# Side-chain swaps in a minibinder against a DUF6879 protein

An arginine on a strand of the target, a DUF6879 domain-containing protein from Amycolatopsis, lay where the binder's first strand and first helix both made contact. All structures and binding effects here were computed and would need experiments to confirm them.

Target sequence: MQQVEESEEAGSELSSPTEYLDLMSFKRTSFRLQLLQTYRVRSERAAFEQFIREGTYDVPLDDPRLARQREHLCGGRVLQRVQVVVPPVSDYLRFSFGYFRHFAEAGEDIRILEASRYSAIGLPDHDFVLLDDEVVIKLRHSSEDGQPTSREPLVNVDVAKFRGYRDRALEAAIPFDEYVARLSN

Starting binder, 64 residues: RIVLEFNPDDEPDDDEEEDMLKLAVALVEIGKKKGSPKAKERIQKAFEEFKKENGNEPFTLRLD

A model of the two together, with the target as the first chain:
Amino acid sequence: MQQVEESEEAGSELSSPTEYLDLMSFKRTSFRLQLLQTYRVRSERAAFEQFIREGTYDVPLDDPRLARQREHLCGGRVLQRVQVVVPPVSDYLRFSFGYFRHFAEAGEDIRILEASRYSAIGLPDHDFVLLDDEVVIKLRHSSEDGQPTSREPLVNVDVAKFRGYRDRALEAAIPFDEYVARLSN
Amino acid sequence: RIVLEFNPDDEPDDDEEEDMLKLAVALVEIGKKKGSPKAKERIQKAFEEFKKENGNEPFTLRLD
């Protein structure tokens, strides 16, 4: 009999349909692989357009992404992210680096993987997250403009393969701060 | 297969994305308990409860 938190005996009882949602999405670690050079994010549209017009965008100190990330880090979780970059750095990624700077300062392990290295180490051709070494969620986006199209939690997955992808990506990538320092800025 | 598909005109904000990750983890755990008819029913129930608690959803559930 397995005592999973969603727990329980298979099929026998649920005290509430949301009991599974009372669990944290991850307890210790989150790894994310990001492949695209542009992501279409509707909530960022005005800020990104300002960045394009003016060359800069100051991330507000009360930005919800910053607040949520701090909440995760204060709970002792480890957040890791590898962004693949095809030089020269795209306008969207230059904009997104403003957020990355804040995330890295707060303690997220953000690394940059240059495309030539990505091509050499056998990583998948889609974004994914790996939670707590155990749960894999495949992330899909339009190849045309980077708009999200689906998220697919994988039930029957060879998790060790995705742990290998994570480990290879982290080993081959360099810390975000070092990458930015090399851009001569 | 468990697939959360986005409406093309909607994009979740960061809080909705976090809630979707919680949902995805829960659905994986339900799916691992075998592909019985009860598993699909529980997955659908979990999704409906998520919708009730979170209001509008930028995505729909597809089960294959």
């Amino acid at each position: 009999m397995q005592q999973v938190e969603e727990s329980e005996e298979a099929g026998s009882e649920l005290s509430s349909p949301t009991e599974y949602l009372d669990l944290m999405s991850f307890k210790r670690t989150s790894f994310r692989l990001q492949l695209l050079q542009t992501y279409r994010v509707r909530s960022e549209r005005a800020a990104f357009e300002q960045f394009i017009r003016e060359g800069t965008y100051d991330v507000p100190l009360d930005d919800p992404r910053l607040a949520r990330q701090r909440e995760h880090l204060c709970g002792g979780r480890v957040l890791q992210r590898v962004q693949v970059v095809v030089p020269p750095v795209s306008d969207y990624l230059r904009f997104s680096f403003g957020y990355f700077r804040h995330f890295a300062e707060a303690g997220e392990d953000i690394r940059i993987l240059e495309a030539s290295r990505y091509s050499a180490i056998g990583l998948p051709d889609h974004d994914f997250v790996l939670l707590d070494d155990e749960v894999v969620i495949k992330l899909r986006h339009s190849s045309e403009d980077g708009q999200p199209t689906s998220r697919e939690p994988l039930v029957n997955v060879d998790v060790a393969k995705f742990r290998g992808y994570r480990d290879r990506a982290l080993e081959a990538a360099i810390p975000f701060d070092e990458y930015v320092a090399r851009l001569s800025n | 297969r468990i697939v959360l598909e986005f409406n093309p005109d909607d994009e979740p904000d960061d809080d909705e994305e976090e809630d979707m990750l919680k949902l995805a983890v829960a659905l994986v755990e339900i799916g691992k308990k075998k592909g019985s008819p009860k598993a699909k029913e529980r997955i659908q129930k979990a999704f409906e409860e998520f919708k009730k608690e979170n209001g509008n959803e930028p995505f729909t559930l597809r089960l294959d």

This arginine, Arg151, formed a backbone hydrogen bond with binder Leu4 and a salt bridge with binder Glu17, while Phe6 and Met20 packed against it. Each design was compared with the baseline, the best binder up to that point. Swapped residues always belong to the binder.

Design 1. With asparagine in place of Ile2 and lysine in place of Leu23, the predicted interface became much weaker. Strand residue Ile2 had packed against target Pro153 and Val155, whereas helix residue Leu23 had no stable contact. The variant could not be placed reliably, perhaps because polar groups disrupted packing at the interface or within the binder.

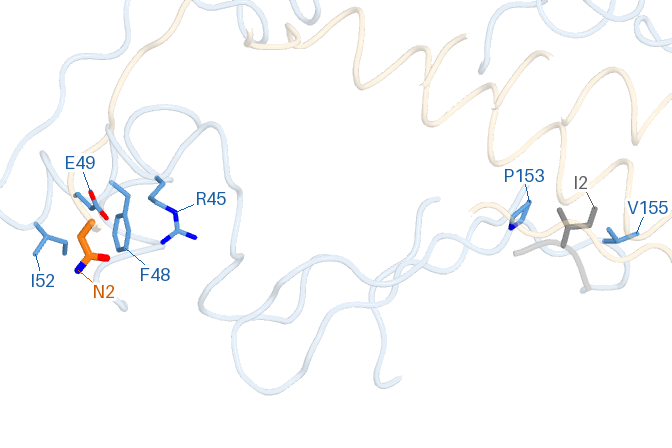
Asparagine in place of Ile2, overlaid on the earlier pose near target Pro153 and Val155, with the old side chain gray, the new one orange and target residues blue. Here and below, any dashes link polar atoms that lie close in one sampled model; a bond that most other predictions lack is treated as absent in the text.

Design 2. Given glutamate in place of Arg1, isoleucine in place of Val3 and lysine in place of Glu11, the model expected greatly diminished binding. The pose shifted. Position 1 traded its salt bridge to target Glu152 for one to Arg140, leaving like charges close together, and Ile3 touched both residues. Loop position 11 moved from target Arg42 to Arg40, probably poor company for a lysine.

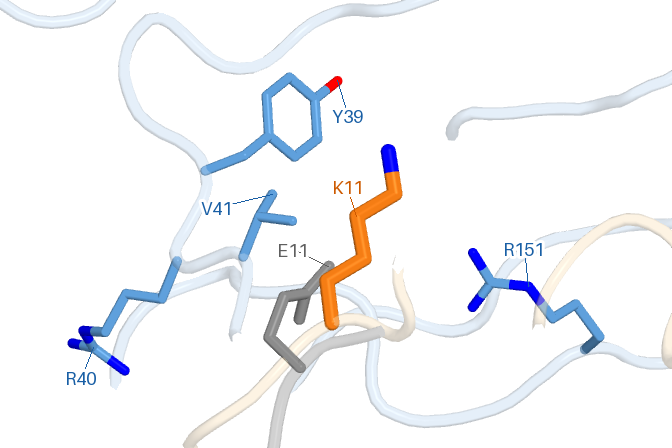
Lysine in place of Glu11 near target Arg40 and Val41, with the old binder overlaid on the new pose.

Design 3. Serine in place of Asp13 with alanine in place of Met20 gave a predicted affinity gain. Loop position 13, previously without a stable contact, now grazed target Arg42, and helix position 20 largely withdrew from Arg151. Binder Glu11 gained a hydrogen bond to the target's Arg42 backbone and binder Leu21 reached target Ile137, although binder Asp14 lost its salt bridge to Arg65. Smaller side chains may have let the helix settle differently. Both swaps entered the baseline.

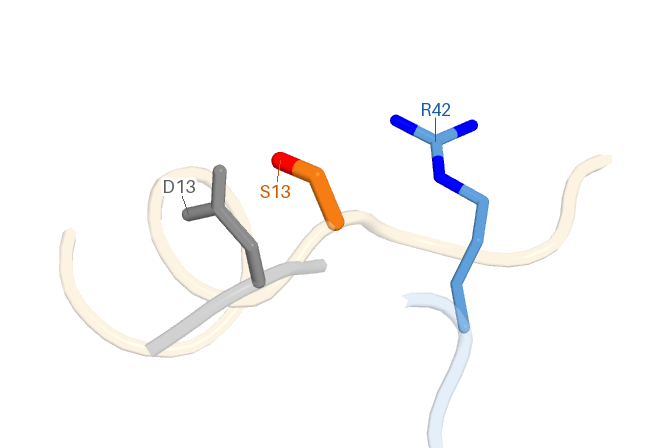
Serine in place of Asp13, beside target Arg42.

Design 4. Proline in place of Glu16 made a much worse binder in the prediction. A salt bridge to target Arg42 vanished, as did hydrogen bonds from binder Pro8 and Glu11 to the target. Proline lacks both the charge and a backbone NH, so it may also have distorted the first helix.

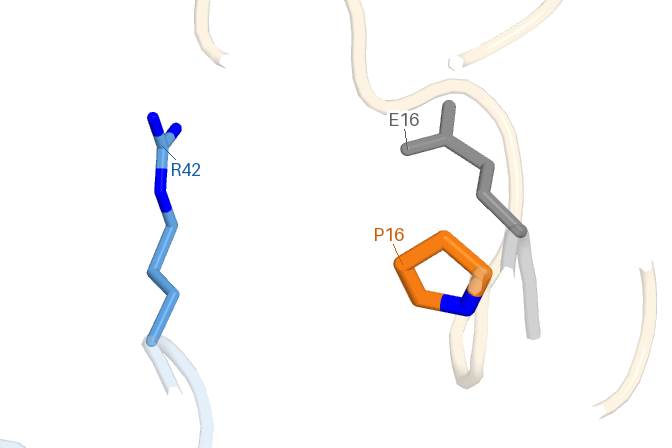
Proline in place of Glu16, near target Arg42.

Design 5. With arginine in place of Phe47, the modelled binder held the target more loosely than the baseline did. Neither residue, in the second helix, made a stable target contact, so the interface did not explain the loss. The aromatic ring may have supported the binder's fold.

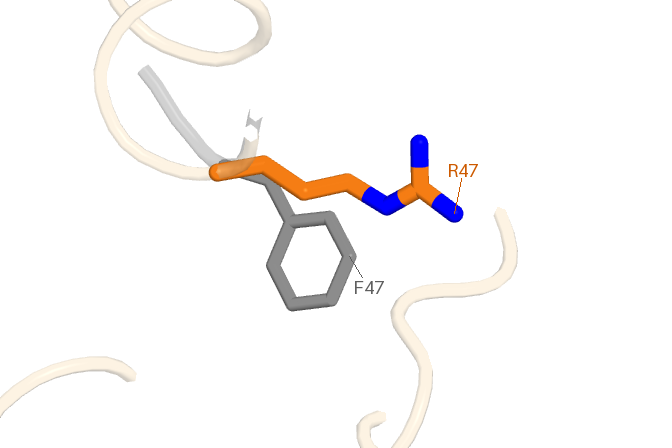
Arginine in place of Phe47, with no target residue close enough to be drawn.

Design 6. Introducing phenylalanine in place of Lys22, isoleucine in place of Leu23 and leucine in place of Glu53 lowered predicted affinity. Phe22 packed against target Tyr20 and Leu21 but could not reproduce the lysine's hydrogen bond to the Leu21 backbone. Positions 23 and 53 lost touch with target Tyr20 and Pro17, respectively.

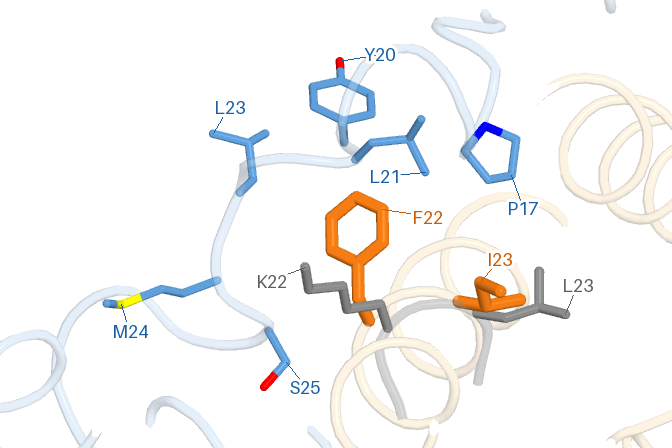
Phenylalanine in place of Lys22 and isoleucine in place of Leu23, near target Tyr20 and Leu21.

Design 7. With glutamate in place of Leu4 and valine in place of Ala26, the computed interface became far weaker. No dependable pose emerged. Leu4 had paired with the target's Arg151 backbone, while Ala26 had no stable contact. A charge in the pairing strand or a branched residue in the helix could have disturbed the fold.

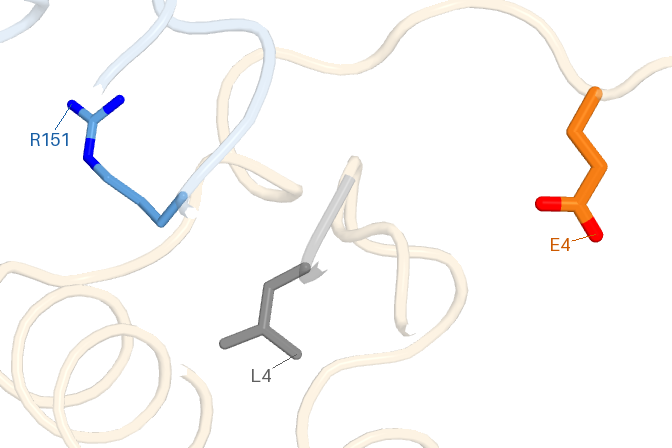
Glutamate in place of Leu4, overlaid on the earlier pose beside target Arg151.

Design 8. Given asparagine in place of Glu18, the model expected improved binding. This helix position exchanged a marginal contact with target Ser25 for one with Arg68, too little to explain the result. The benefit may have been indirect, since binder Val25 and Val28 gained nonpolar contacts with target Ile137 and Val135. Asn18 was carried forward.

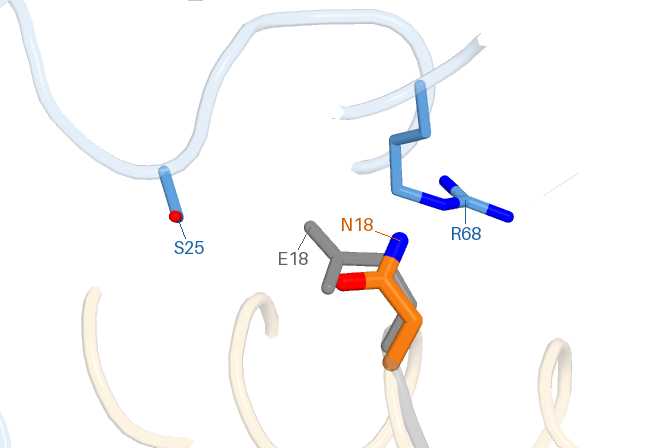
Asparagine in place of Glu18, near target Ser25 and Arg68.

Design 9. Glutamate in place of Leu27 with glutamine in place of Glu53 brought a large predicted affinity loss. Leu27 had lightly touched target Pro153 and Val155, and Glu53 had hydrogen-bonded to target Thr18. The variant's pose was uncertain, but a charge beside that nonpolar patch was a plausible cause.

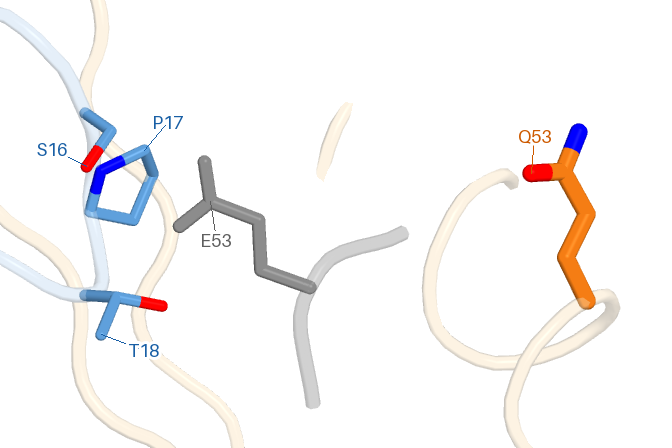
Glutamine in place of Glu53, overlaid on the earlier pose near target Pro17 and Thr18.

Design 10. Serine in place of Ala24 was probably a neutral change, according to the model. Serine kept the packing against target Ile137 and Pro153, although binder Leu21 and Val25 lost contact with Ile137. Its small size apparently sufficed, and the baseline retained alanine.

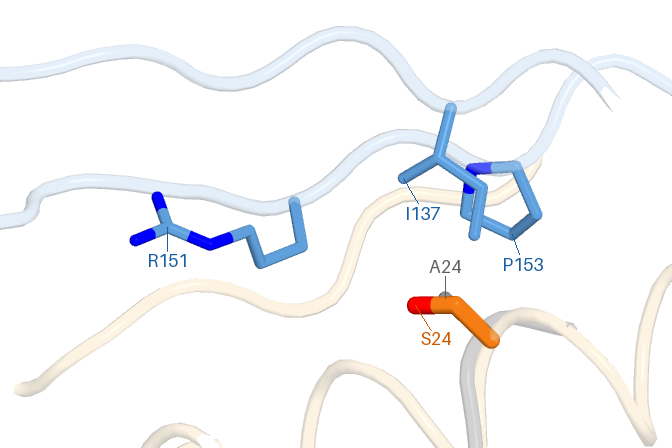
Serine in place of Ala24, near target Ile137 and Pro153.

Design 11. With methionine in place of Leu4, histidine in place of Asn7 and asparagine in place of Glu11, the binder was predicted to hold on far more loosely. Met4 kept the strand pairing and added packing against target Arg151 and Pro153, while position 7 still only brushed Gln147. Asn11 kept a backbone hydrogen bond with target Arg42 but lost the salt bridges to Arg40 and Arg45, the likeliest cost.

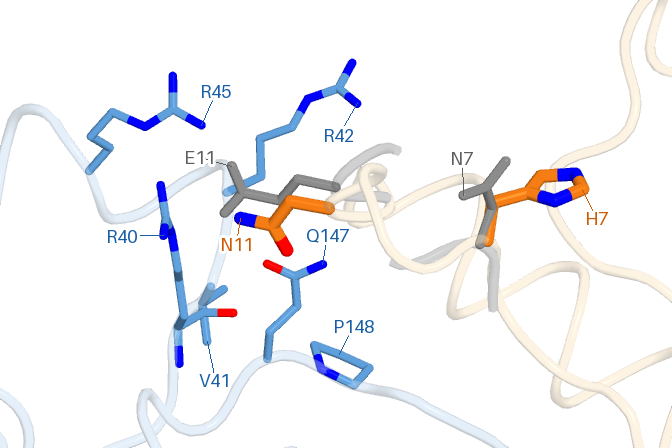
Asparagine in place of Glu11 and histidine in place of Asn7, near target Arg40, Arg42, Arg45 and Gln147.

Design 12. Introducing aspartate in place of Asn18, phenylalanine in place of Leu23 and valine in place of Ala24 sharply lowered predicted affinity. Asp18 gained a salt bridge to target Arg68, and position 23 still just grazed target Leu21. Val24 remained against target Ile137 and Pro153, but binder Glu17 lost its salt bridge to Arg151. The added bulk may have displaced the helix.

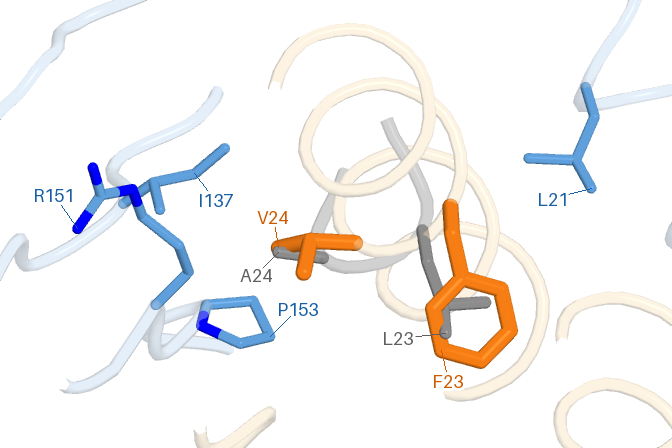
Valine in place of Ala24 and phenylalanine in place of Leu23, near target Leu21, Ile137 and Pro153.

Design 13. With glutamine in place of Arg1, serine in place of Ile2 and methionine in place of Lys22, the modelled interface became much weaker. The strand lost its salt bridge to target Glu152 and most of its packing on Pro153. Met22 removed a like-charge approach to target Arg68 and packed against target Leu21 and Ser25, but gave up the hydrogen bond to the Leu21 backbone.

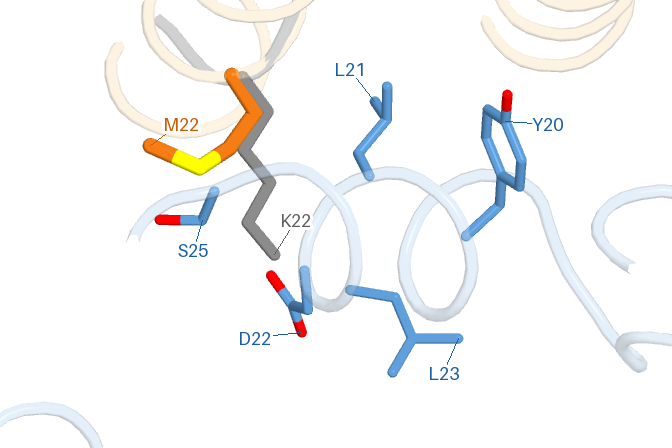
Methionine in place of Lys22, near target Leu21 and Ser25.

Design 14. Given aspartate in place of Lys22, arginine in place of Lys32 and isoleucine in place of Leu63, the model expected improved binding. Asp22 turned the likely repulsion from target Arg68 into a salt bridge and packed against target Leu23. Arg32 hydrogen-bonded to the backbones of target Glu134 and Val155, which the lysine had only grazed. Position 63, in the second strand, still had no stable contact. All three swaps entered the baseline, their separate effects unresolved.

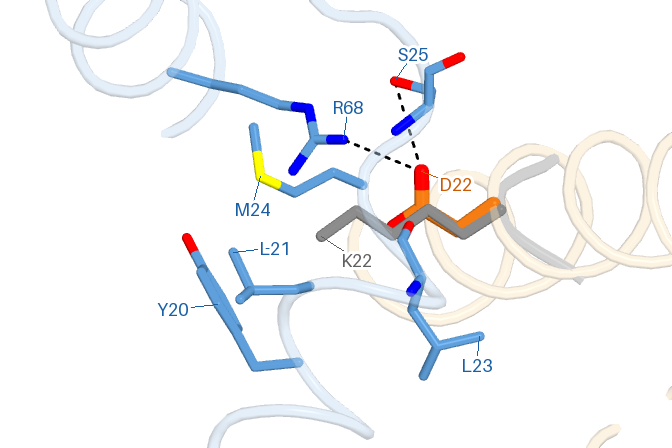
Aspartate in place of Lys22, near target Leu23 and Arg68.

Design 15. Phenylalanine in place of Leu27 left predicted affinity about level. Both side chains packed against target Pro153, suggesting room for either large nonpolar group. Leucine was retained.

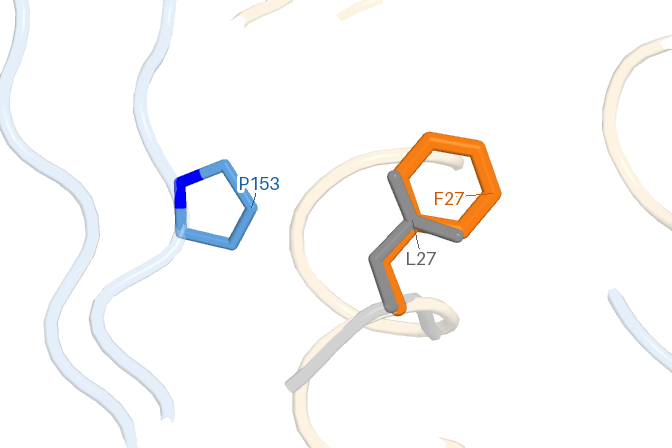
Phenylalanine in place of Leu27, beside target Pro153.

Design 16. Aspartate in place of Pro12, valine in place of Asp14 and leucine in place of Arg32 made a much worse binder in the model. The pose shifted, and loop position 12 left target Pro148 to graze Arg42. Val14 touched target Gln147 but could not keep the aspartate's hydrogen bonds to Ser43. Leu32 packed against target Val155 without the arginine's hydrogen bonds.

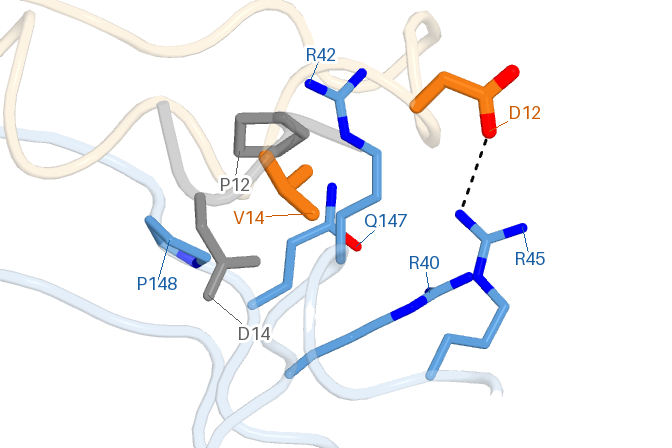
Valine in place of Asp14 and aspartate in place of Pro12, near target Arg42, Gln147 and Pro148, with the old binder overlaid on the new pose.

Design 14 was the best overall, with a confidently modelled interface and far better predicted binding than the start. It carried Ser13, Asn18, Ala20, Asp22, Arg32 and Ile63.

Final binder: RIVLEFNPDDEPSDDEENDALDLAVALVEIGRKKGSPKAKERIQKAFEEFKKENGNEPFTLRID

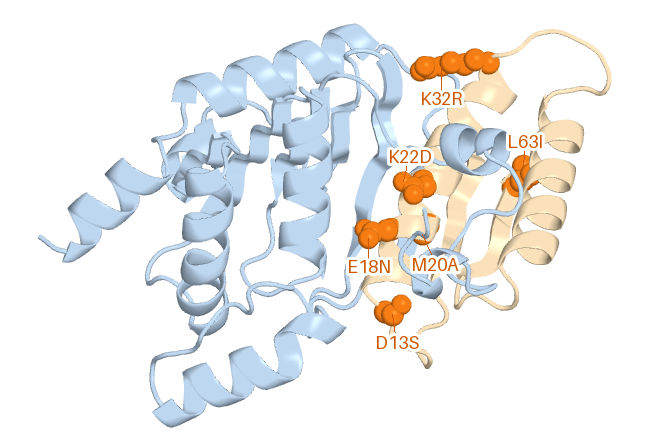
The final complex, with the target pale blue, the binder pale orange and side chains that differ from the start as orange spheres.

The predictions favored a binder strand paired with target Thr149 and Arg151 through Phe6 and Leu4, preceded by a positive residue at position 1 for target Glu152 and a nonpolar one at position 2 for Pro153. They favored acids facing the target's arginines: Glu11 at Arg40 and Arg45, Glu17 at Arg151 and Asp22 at Arg68. The target's nonpolar patch of Val135, Ile137 and Pro153 suited binder Leu21, Val25 and Val28, with a small residue at 24 and leucine or phenylalanine at 27. Binder Asp14 and Arg32 supplied flanking hydrogen bonds, and asparagine was preferred to glutamate at 18.

The predictions disfavored proline at 16 and arginine at 47, each tested alone. Less certainly, because the swaps came in groups, they argued against polar residues at 2, acids at 4 or 27, valine at 24, and removing the charge or hydrogen bonding at 1, 11, 14 or 32.